# Interface mutations in a minibinder against a GT2 glycosyltransferase

The starting design was a 67-residue, three-helix minibinder modelled against a GT2 family glycosyltransferase from Micromonosporaceae.

Target sequence: MRIGPRVATVVVNYRHYDDTVRCLTSLQASDTADQRVIVVDNTEREHHGPDLTDLLDPAVEVVSAGDNIGFAAGCNIGIRAALASSAEFVWLLNPDAVVSAQTLTRLLQTAEEHPDAGIVGSRILDGGHPARILFNGGVIKGHGSTYHADAGVFDPSVPDGTVRDVDYVTGACFLIRRETLRQIGLLSEDYFLYYEETDYCLRAQQAGWRTVLAPYSRVWHYKRSAGRYPPPYYVYYMCRNRMHFSKRFFTAPLSEIESELEAFVTCWLRQVATHAPQLRAGYEKLVELALADGRDGRLGRRDDLDALVSG

Starting design: MKLNREEQIEILDDFLEYLSKKNGNDKEFIKDLREDMEKKIDEMGDVTEKDFLEFIQYYITHFFPIK

Here is the predicted structure of the unmutated complex.
Amino acid sequence: MRIGPRVATVVVNYRHYDDTVRCLTSLQASDTADQRVIVVDNTEREHHGPDLTDLLDPAVEVVSAGDNIGFAAGCNIGIRAALASSAEFVWLLNPDAVVSAQTLTRLLQTAEEHPDAGIVGSRILDGGHPARILFNGGVIKGHGSTYHADAGVFDPSVPDGTVRDVDYVTGACFLIRRETLRQIGLLSEDYFLYYEETDYCLRAQQAGWRTVLAPYSRVWHYKRSAGRYPPPYYVYYMCRNRMHFSKRFFTAPLSEIESELEAFVTCWLRQVATHAPQLRAGYEKLVELALADGRDGRLGRRDDLDALVSG
Amino acid sequence: MKLNREEQIEILDDFLEYLSKKNGNDKEFIKDLREDMEKKIDEMGDVTEKDFLEFIQYYITHFFPIK
Repeated sequence: MRIGPRVATVVVNYRHYDDTVRCLTSLQASDTADQRVIVVDNTEREHHGPDLTDLLDPAVEVVSAGDNIGFAAGCNIGIRAALASSAEFVWLLNPDAVVSAQTLTRLLQTAEEHPDAGIVGSRILDGGHPARILFNGGVIKGHGSTYHADAGVFDPSVPDGTVRDVDYVTGACFLIRRETLRQIGLLSEDYFLYYEETDYCLRAQQAGWRTVLAPYSRVWHYKRSAGRYPPPYYVYYMCRNRMHFSKRFFTAPLSEIESELEAFVTCWLRQVATHAPQLRAGYEKLVELALADGRDGRLGRRDDLDALVSG
Repeated sequence: MKLNREEQIEILDDFLEYLSKKNGNDKEFIKDLREDMEKKIDEMGDVTEKDFLEFIQYYITHFFPIK
């Protein structure tokens, strides 16, 4: 006997209320009503924005974190709520995503057909350019270098195919089996941003769970542009968290892990030198700090990133 | 079935056109990206279409922040 909805859908909101409203509107069109929707609001209390409960359907549960506690910690609030009930699955969905009527149904069908899959993801398309793929499965190379299969490829030219084993799926669309959560626990909050979903996929795989992609299930992601060069938080967390992630899952000298990052760091620093040359020296220091923090296990949220590159 | 340099550039042109539209038609950004990727093409030599697409996807994932 099942008590309550089969799926707990978790959306973590941070300031961009219009994105969250659009996301939840798309969930209402789903061809299954077998989901409970939980919005975790990571918006700071001092932010003077609209009351999220006034913008959303009253059936949607809204939980305030009171501060930006990071993606994983926000998700974990929703996951804990799901685990306190009879939900069989938790579905993590980015607030800037839009789903079709069949998105969740196809994820659930995949999970049912593959009971050893702990994690199921969708093909993700560019909402601004909907014939283009953003993500069709995650690939890990070397000692933790990641890339998104088919990124930028024209969607109609890529067959839907059958369900595929992948190394990871993005937190933008992330269906987790209840038993996987009970066996391996929650997302690691140490990352704050980036790599927490990748970490989770590898932990699940170490415990014998598959991570799979359901290409028939589609999500449109309205990702905001980073501009001409990456912002300080992107560079910091990508470098720091790659060091931490790689140390956890791969047996390699730190110099090899750093070498795998060098090509991307070089490209980011050149983008900065070209488009904001006054910040180049600050970004170089930021990279050094990120690598040191990752090596030394100094993790979690860091607040001084913009000041570091400016000073 | 390896692609020669001309065939690789044709594929690269399609990706750069998409990225240009996604990034507000910023010609300077696209010029810098093309220069970097053409250097890599010259270093790789002829490769299969599969290997070339993997190269582009790996580069885009980390160079162009689409996460």

Binder helix 1 lay against target D126, H129, R132 and G152, while helix 2 reached target R270 and H275. Helix 3 spanned the target's Y147 strand and F264 helix, and the tail met target K223 and Y234. All structures and outcomes here are predictions, unsupported by any affinity measurement.

Each mutant was compared with the template, the best design up to that point. Mutated residues always belong to the binder, and their contact partners to the target.

## Y18F and F63Y

Y18 in helix 1 hydrogen-bonded to target D126 and touched H129, R132 and G152; F63 in helix 3 rested on C267 and Q271. The mutant came out behind in the prediction and could not be placed reliably. Removing one hydroxyl may have cost the D126 bond, while adding another may have disturbed packing at C267.

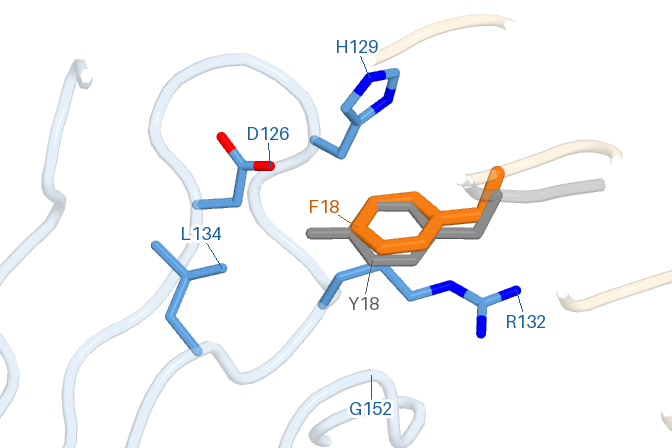
Y18F beside target D126, H129 and R132, with the old side chain gray, the new orange and target residues blue. These views use one predicted model apiece and draw its polar contacts as dashes; some don't hold up in repeat predictions, and the text doesn't count them.

## Q57V and Y59N

In helix 3, Q57 touched target Y147, D150 and A151 and hydrogen-bonded to the D150 backbone; Y59 had no consistent partner. The prediction put this mutant behind, with its placement uncertain. Valine and asparagine both form helices poorly and may have destabilized this one.

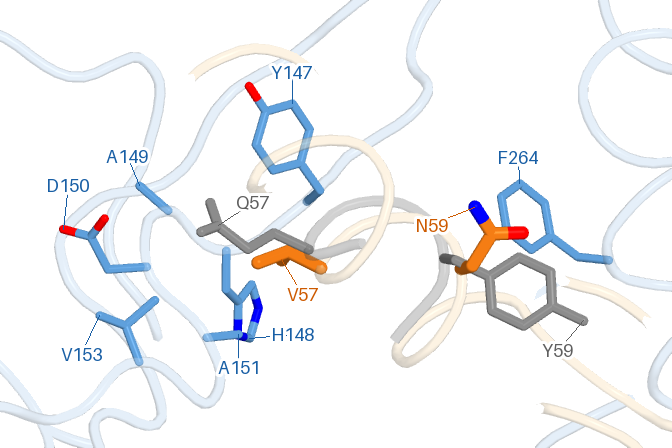
Q57V and Y59N overlaid on the template's pose, near target Y147, D150 and A151.

## Y58Q and F63I

Y58 in helix 3 lay against target S145, Y147 and F264, and F63 against C267 and Q271. This pair came out behind. No dependable binding mode emerged, possibly because two broad aromatic packing surfaces were lost together.

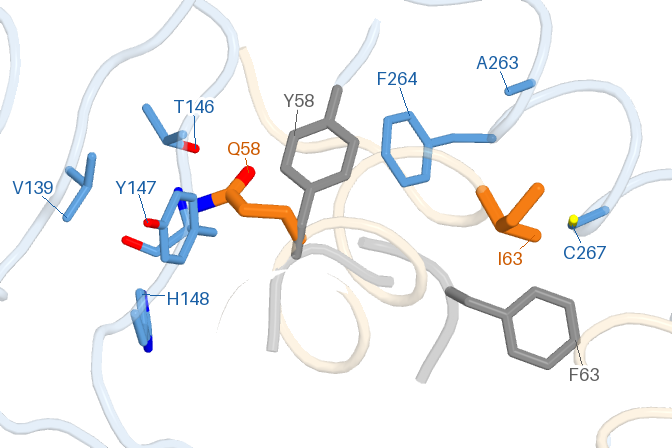
Y58Q and F63I overlaid on the template's pose, near target Y147, F264 and C267.

## Y18W, D26S and K67R

Y18 bonded to target D126, loop residue D26 paired with R228, and terminal K67 contacted H148 and K223. The mutant came out ahead in the prediction and became the template. W18 kept the D126 bond and added L134, whereas S26 only grazed R228 and R67 retained just H148. The indole, a larger ring that still donates a hydrogen bond, plausibly helped, although it was not tested alone.

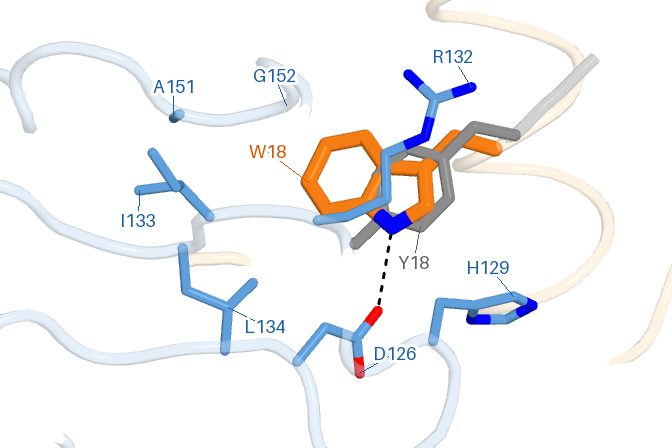
Y18W among target D126, H129, R132 and L134.

## K21E and G24D

K21 in helix 1 leaned on target H129, and loop residue G24 brushed S225. These mutations came out ahead and were carried forward. E21 hydrogen-bonded to H129, and D24 made a backbone hydrogen bond with R228. Added negative charge probably suited a surface bearing R132 and R228.

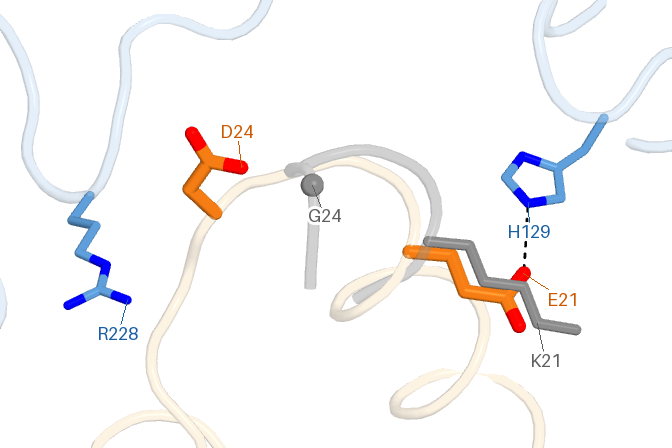
G24D and K21E with target H129 and R228.

## W18S, E21R and F63M

W18 covered the target patch around D126 and L134, E21 bonded to H129, and F63 contacted C267 and Q271. The mutant fell far behind in the prediction, without a credible docking arrangement. Serine was probably too small to replace the indole, though the charge reversal and the lost phenyl ring could also have contributed.

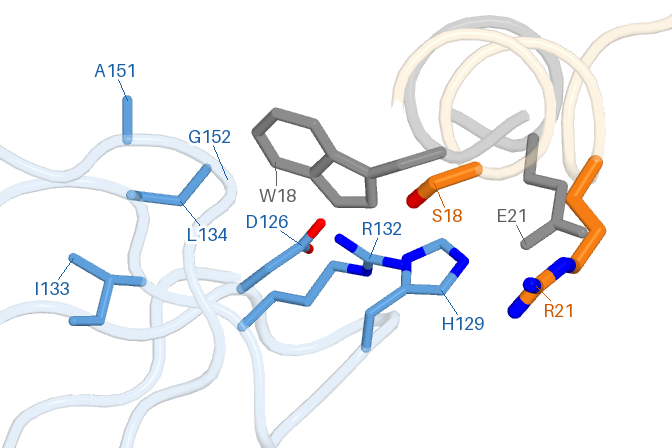
W18S and E21R overlaid on the template's pose, near target D126, H129 and R132.

## W18F, D32Q and H62M

W18 bonded to target D126, and D32 in helix 2 scarcely reached R270. H62 in helix 3 touched A263, F264 and C267, with a backbone bond to W268. This combination came out far behind. F18 lost D126, L134 and A151, M62 kept only F264 and C267, and Q32 stayed peripheral. The missing hydrogen bonds and reduced packing offered a likely explanation.

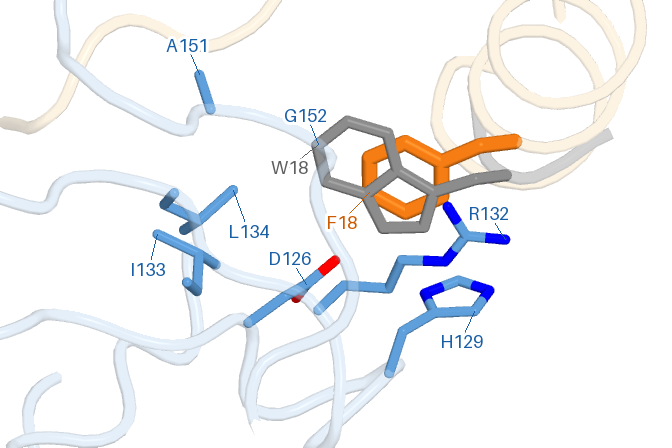
W18F beside target D126, H129, R132 and L134.

## E21L and D36I

E21 hydrogen-bonded to target H129, and D36 in helix 2 formed a salt bridge with R270. In the prediction, the mutant finished behind. Both new side chains packed against the same partners, and binder D24 lost its R228 bond. Nonpolar contact apparently substituted poorly for these polar interactions.

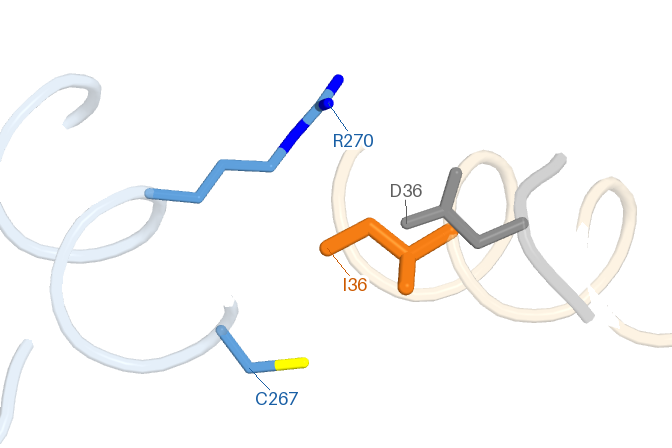
D36I near target C267 and R270.

## D24S, Q57K and I66N

D24 bonded to target R228, Q57 lay across Y147, D150 and A151, and tail residue I66 touched H148. The mutant came out far behind, and its position on the target was unresolved. Lost acidity near R228 or lost hydrophobic packing in the tail may have mattered, but no contacts were available to confirm either.

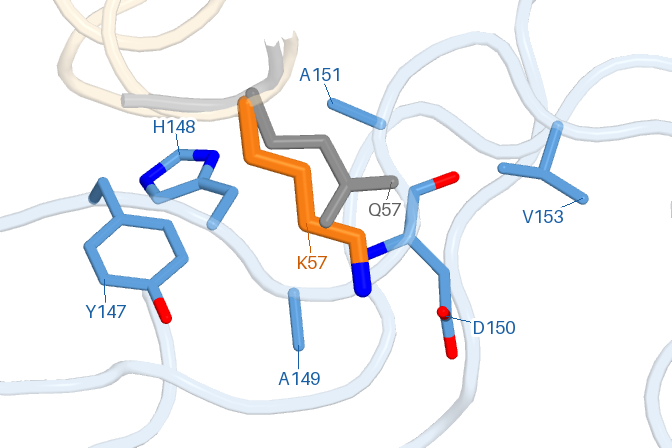
Q57K overlaid on the template's pose, near target Y147, D150 and A151.

## D14Y, Y58W and H62Y

D14 in helix 1 formed a salt bridge with target R132, Y58 touched Y147, and H62 sat against the F264 helix. The prediction left this mutant far behind. Y14 still contacted R132, W58 stayed on Y147, and Y62 reached T146, Y234 and M238. The added contacts did not explain the result; the lost salt bridge or crowding by larger rings may have outweighed them.

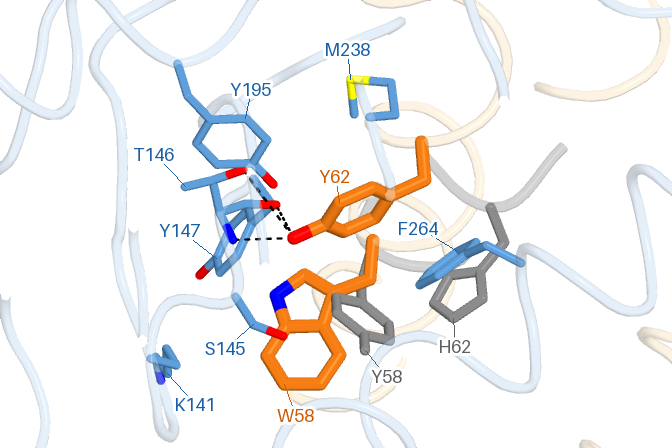
H62Y and Y58W among target T146, Y147, M238 and F264.

## F29L and H62L

F29 in helix 2 rested on target Q271 and H275, while H62 contacted A263, F264, C267 and W268. The double mutant came out far behind. L29 only skimmed R228 and H275, and L62 lost C267 and W268, suggesting that the leucines covered this target helix too sparsely.

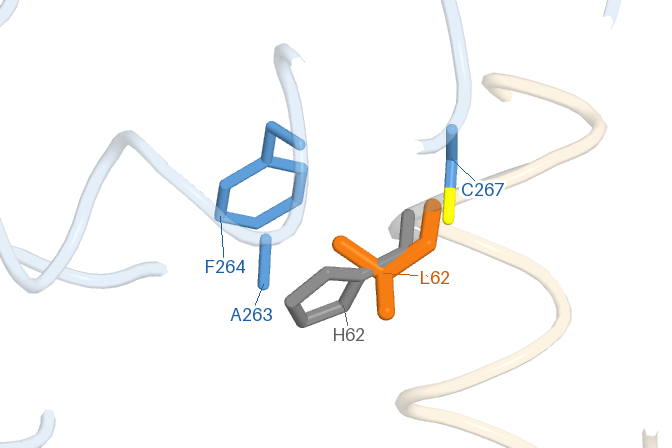
H62L beside target A263, F264 and C267.

## E21D, N25H and Q57A

E21 bonded to target H129, loop residue N25 grazed R228, Q271 and H275, and Q57 bonded to the D150 backbone. The mutant came out about level and was not retained. D21 preserved the H129 bond, H25 packed against R228, and A57 touched D150 and A151 without a hydrogen bond. The glutamine's bond therefore seemed dispensable, or was offset elsewhere.

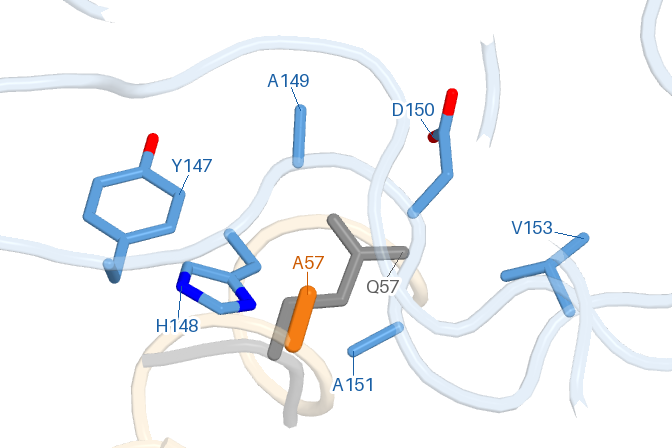
Q57A near target Y147, D150 and A151.

## K22Y, Y58R and F64I

K22 in helix 1 formed a salt bridge with target D126, Y58 touched Y147, and tail residue F64 lacked a stable partner. This mutant moved ahead in the prediction and became the template. Y22 packed against D126, L134 and K223, I64 also reached L134, and R58 kept Y147. Fuller burial of hydrophobic L134 may have more than repaid the lost salt bridge.

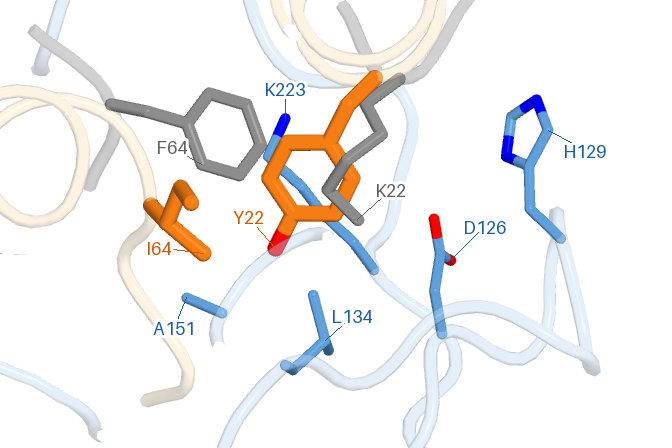
K22Y and F64I around target D126, L134 and K223.

## Y59E, F63H and R67P

In this template, Y59 touched target C267, and F63 touched C267 and Q271. R67 now contacted F71, N94 and Y194 and formed salt bridges with E196 and E197. The mutant came out behind. E59 made no lasting contact, H63 kept only C267, and P67 shifted to H148 and H221. Leaving the acidic site probably hurt, as may the thinner packing around C267.

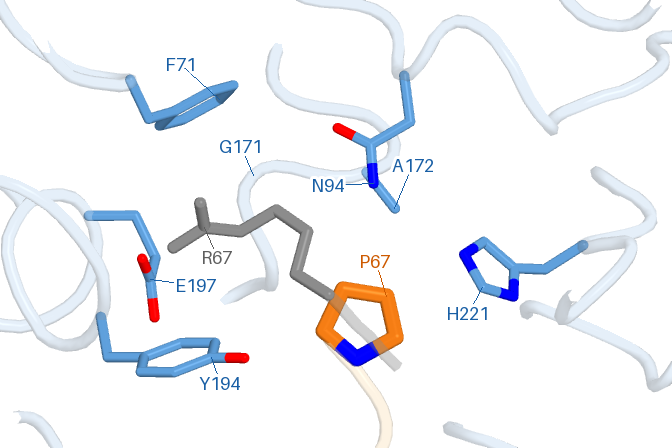
R67P with target F71, N94, Y194, E197 and H221.

## D32W and H62R

D32 had no persistent contact, while H62 touched target F264 and made a backbone bond with W268. The pair came out ahead in the prediction and was kept. W32 lay across T266, C267 and R270. R62 retained the histidine's contacts, added A263 and C267, and hydrogen-bonded to the A263 backbone. Broader coverage of this helix likely outweighed the loss of binder D36's salt bridge to R270.

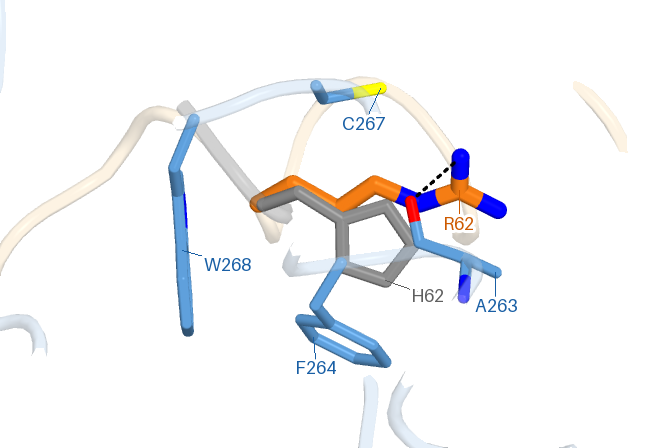
H62R beside target A263, F264, C267 and W268.

## N25S, Q57A and P65I

N25 lightly touched target R228, Q271 and H275, Q57 contacted Y147, D150 and A151, and tail residue P65 met K223 and Y234. The prediction placed the mutant ahead, and it became the template. S25 remained marginal, A57 kept only Y147, and I65 only Y234, so local contacts did not explain the gain. It may have been indirect, since binder R67 regained bonds to Y194 and E196 and binder D24 packed against R228.

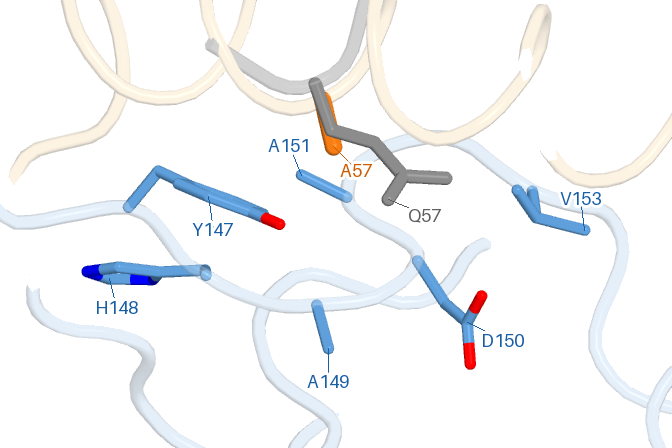
Q57A alongside target Y147, H148, D150 and A151.

## The final design and what the predictions favor

The best design carried Y18W, K21E, K22Y, G24D, N25S, D26S, D32W, Q57A, Y58R, H62R, F64I, P65I and K67R. It came out far ahead of the start in the prediction, with a confidently modelled interface.

Final design: MKLNREEQIEILDDFLEWLSEYNDSSKEFIKWLREDMEKKIDEMGDVTEKDFLEFIARYITRFIIIR

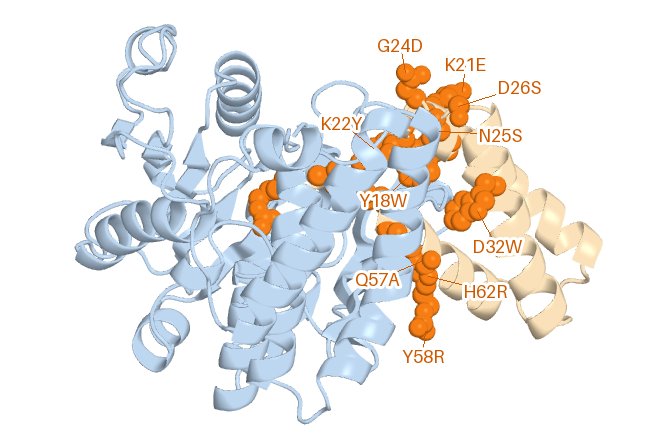
The final complex, with the target pale blue, the binder pale orange and side chains differing from the start as orange spheres.

Because mutations came in groups, preferences at single positions remain inferences. In and just after binder helix 1, the predictions favored a hydrogen-bonding aromatic at 18 for target D126, a tyrosine at 22 over L134, and acidic residues at 14, 21 and 24 facing R132, H129 and R228.

Along the target helix from A263 to H275, they favored aromatics at binder positions 29, 32 and 63 and a long hydrogen-bond donor, arginine, at 62. Binder E54, A57, R58 and T61 covered target Y147. In the tail, the predictions favored isoleucines at 64 to 66 and an arginine at 67 reaching target E196 and E197.

The changes to avoid, each seen only in mutants that fell behind, were phenylalanine or serine at binder position 18, leucine at 29, valine or lysine at 57, methionine, leucine or tyrosine at 62, proline at 67, uncharged replacements for the acids at 14, 21 and 24, and every tested replacement of Y59 or F63.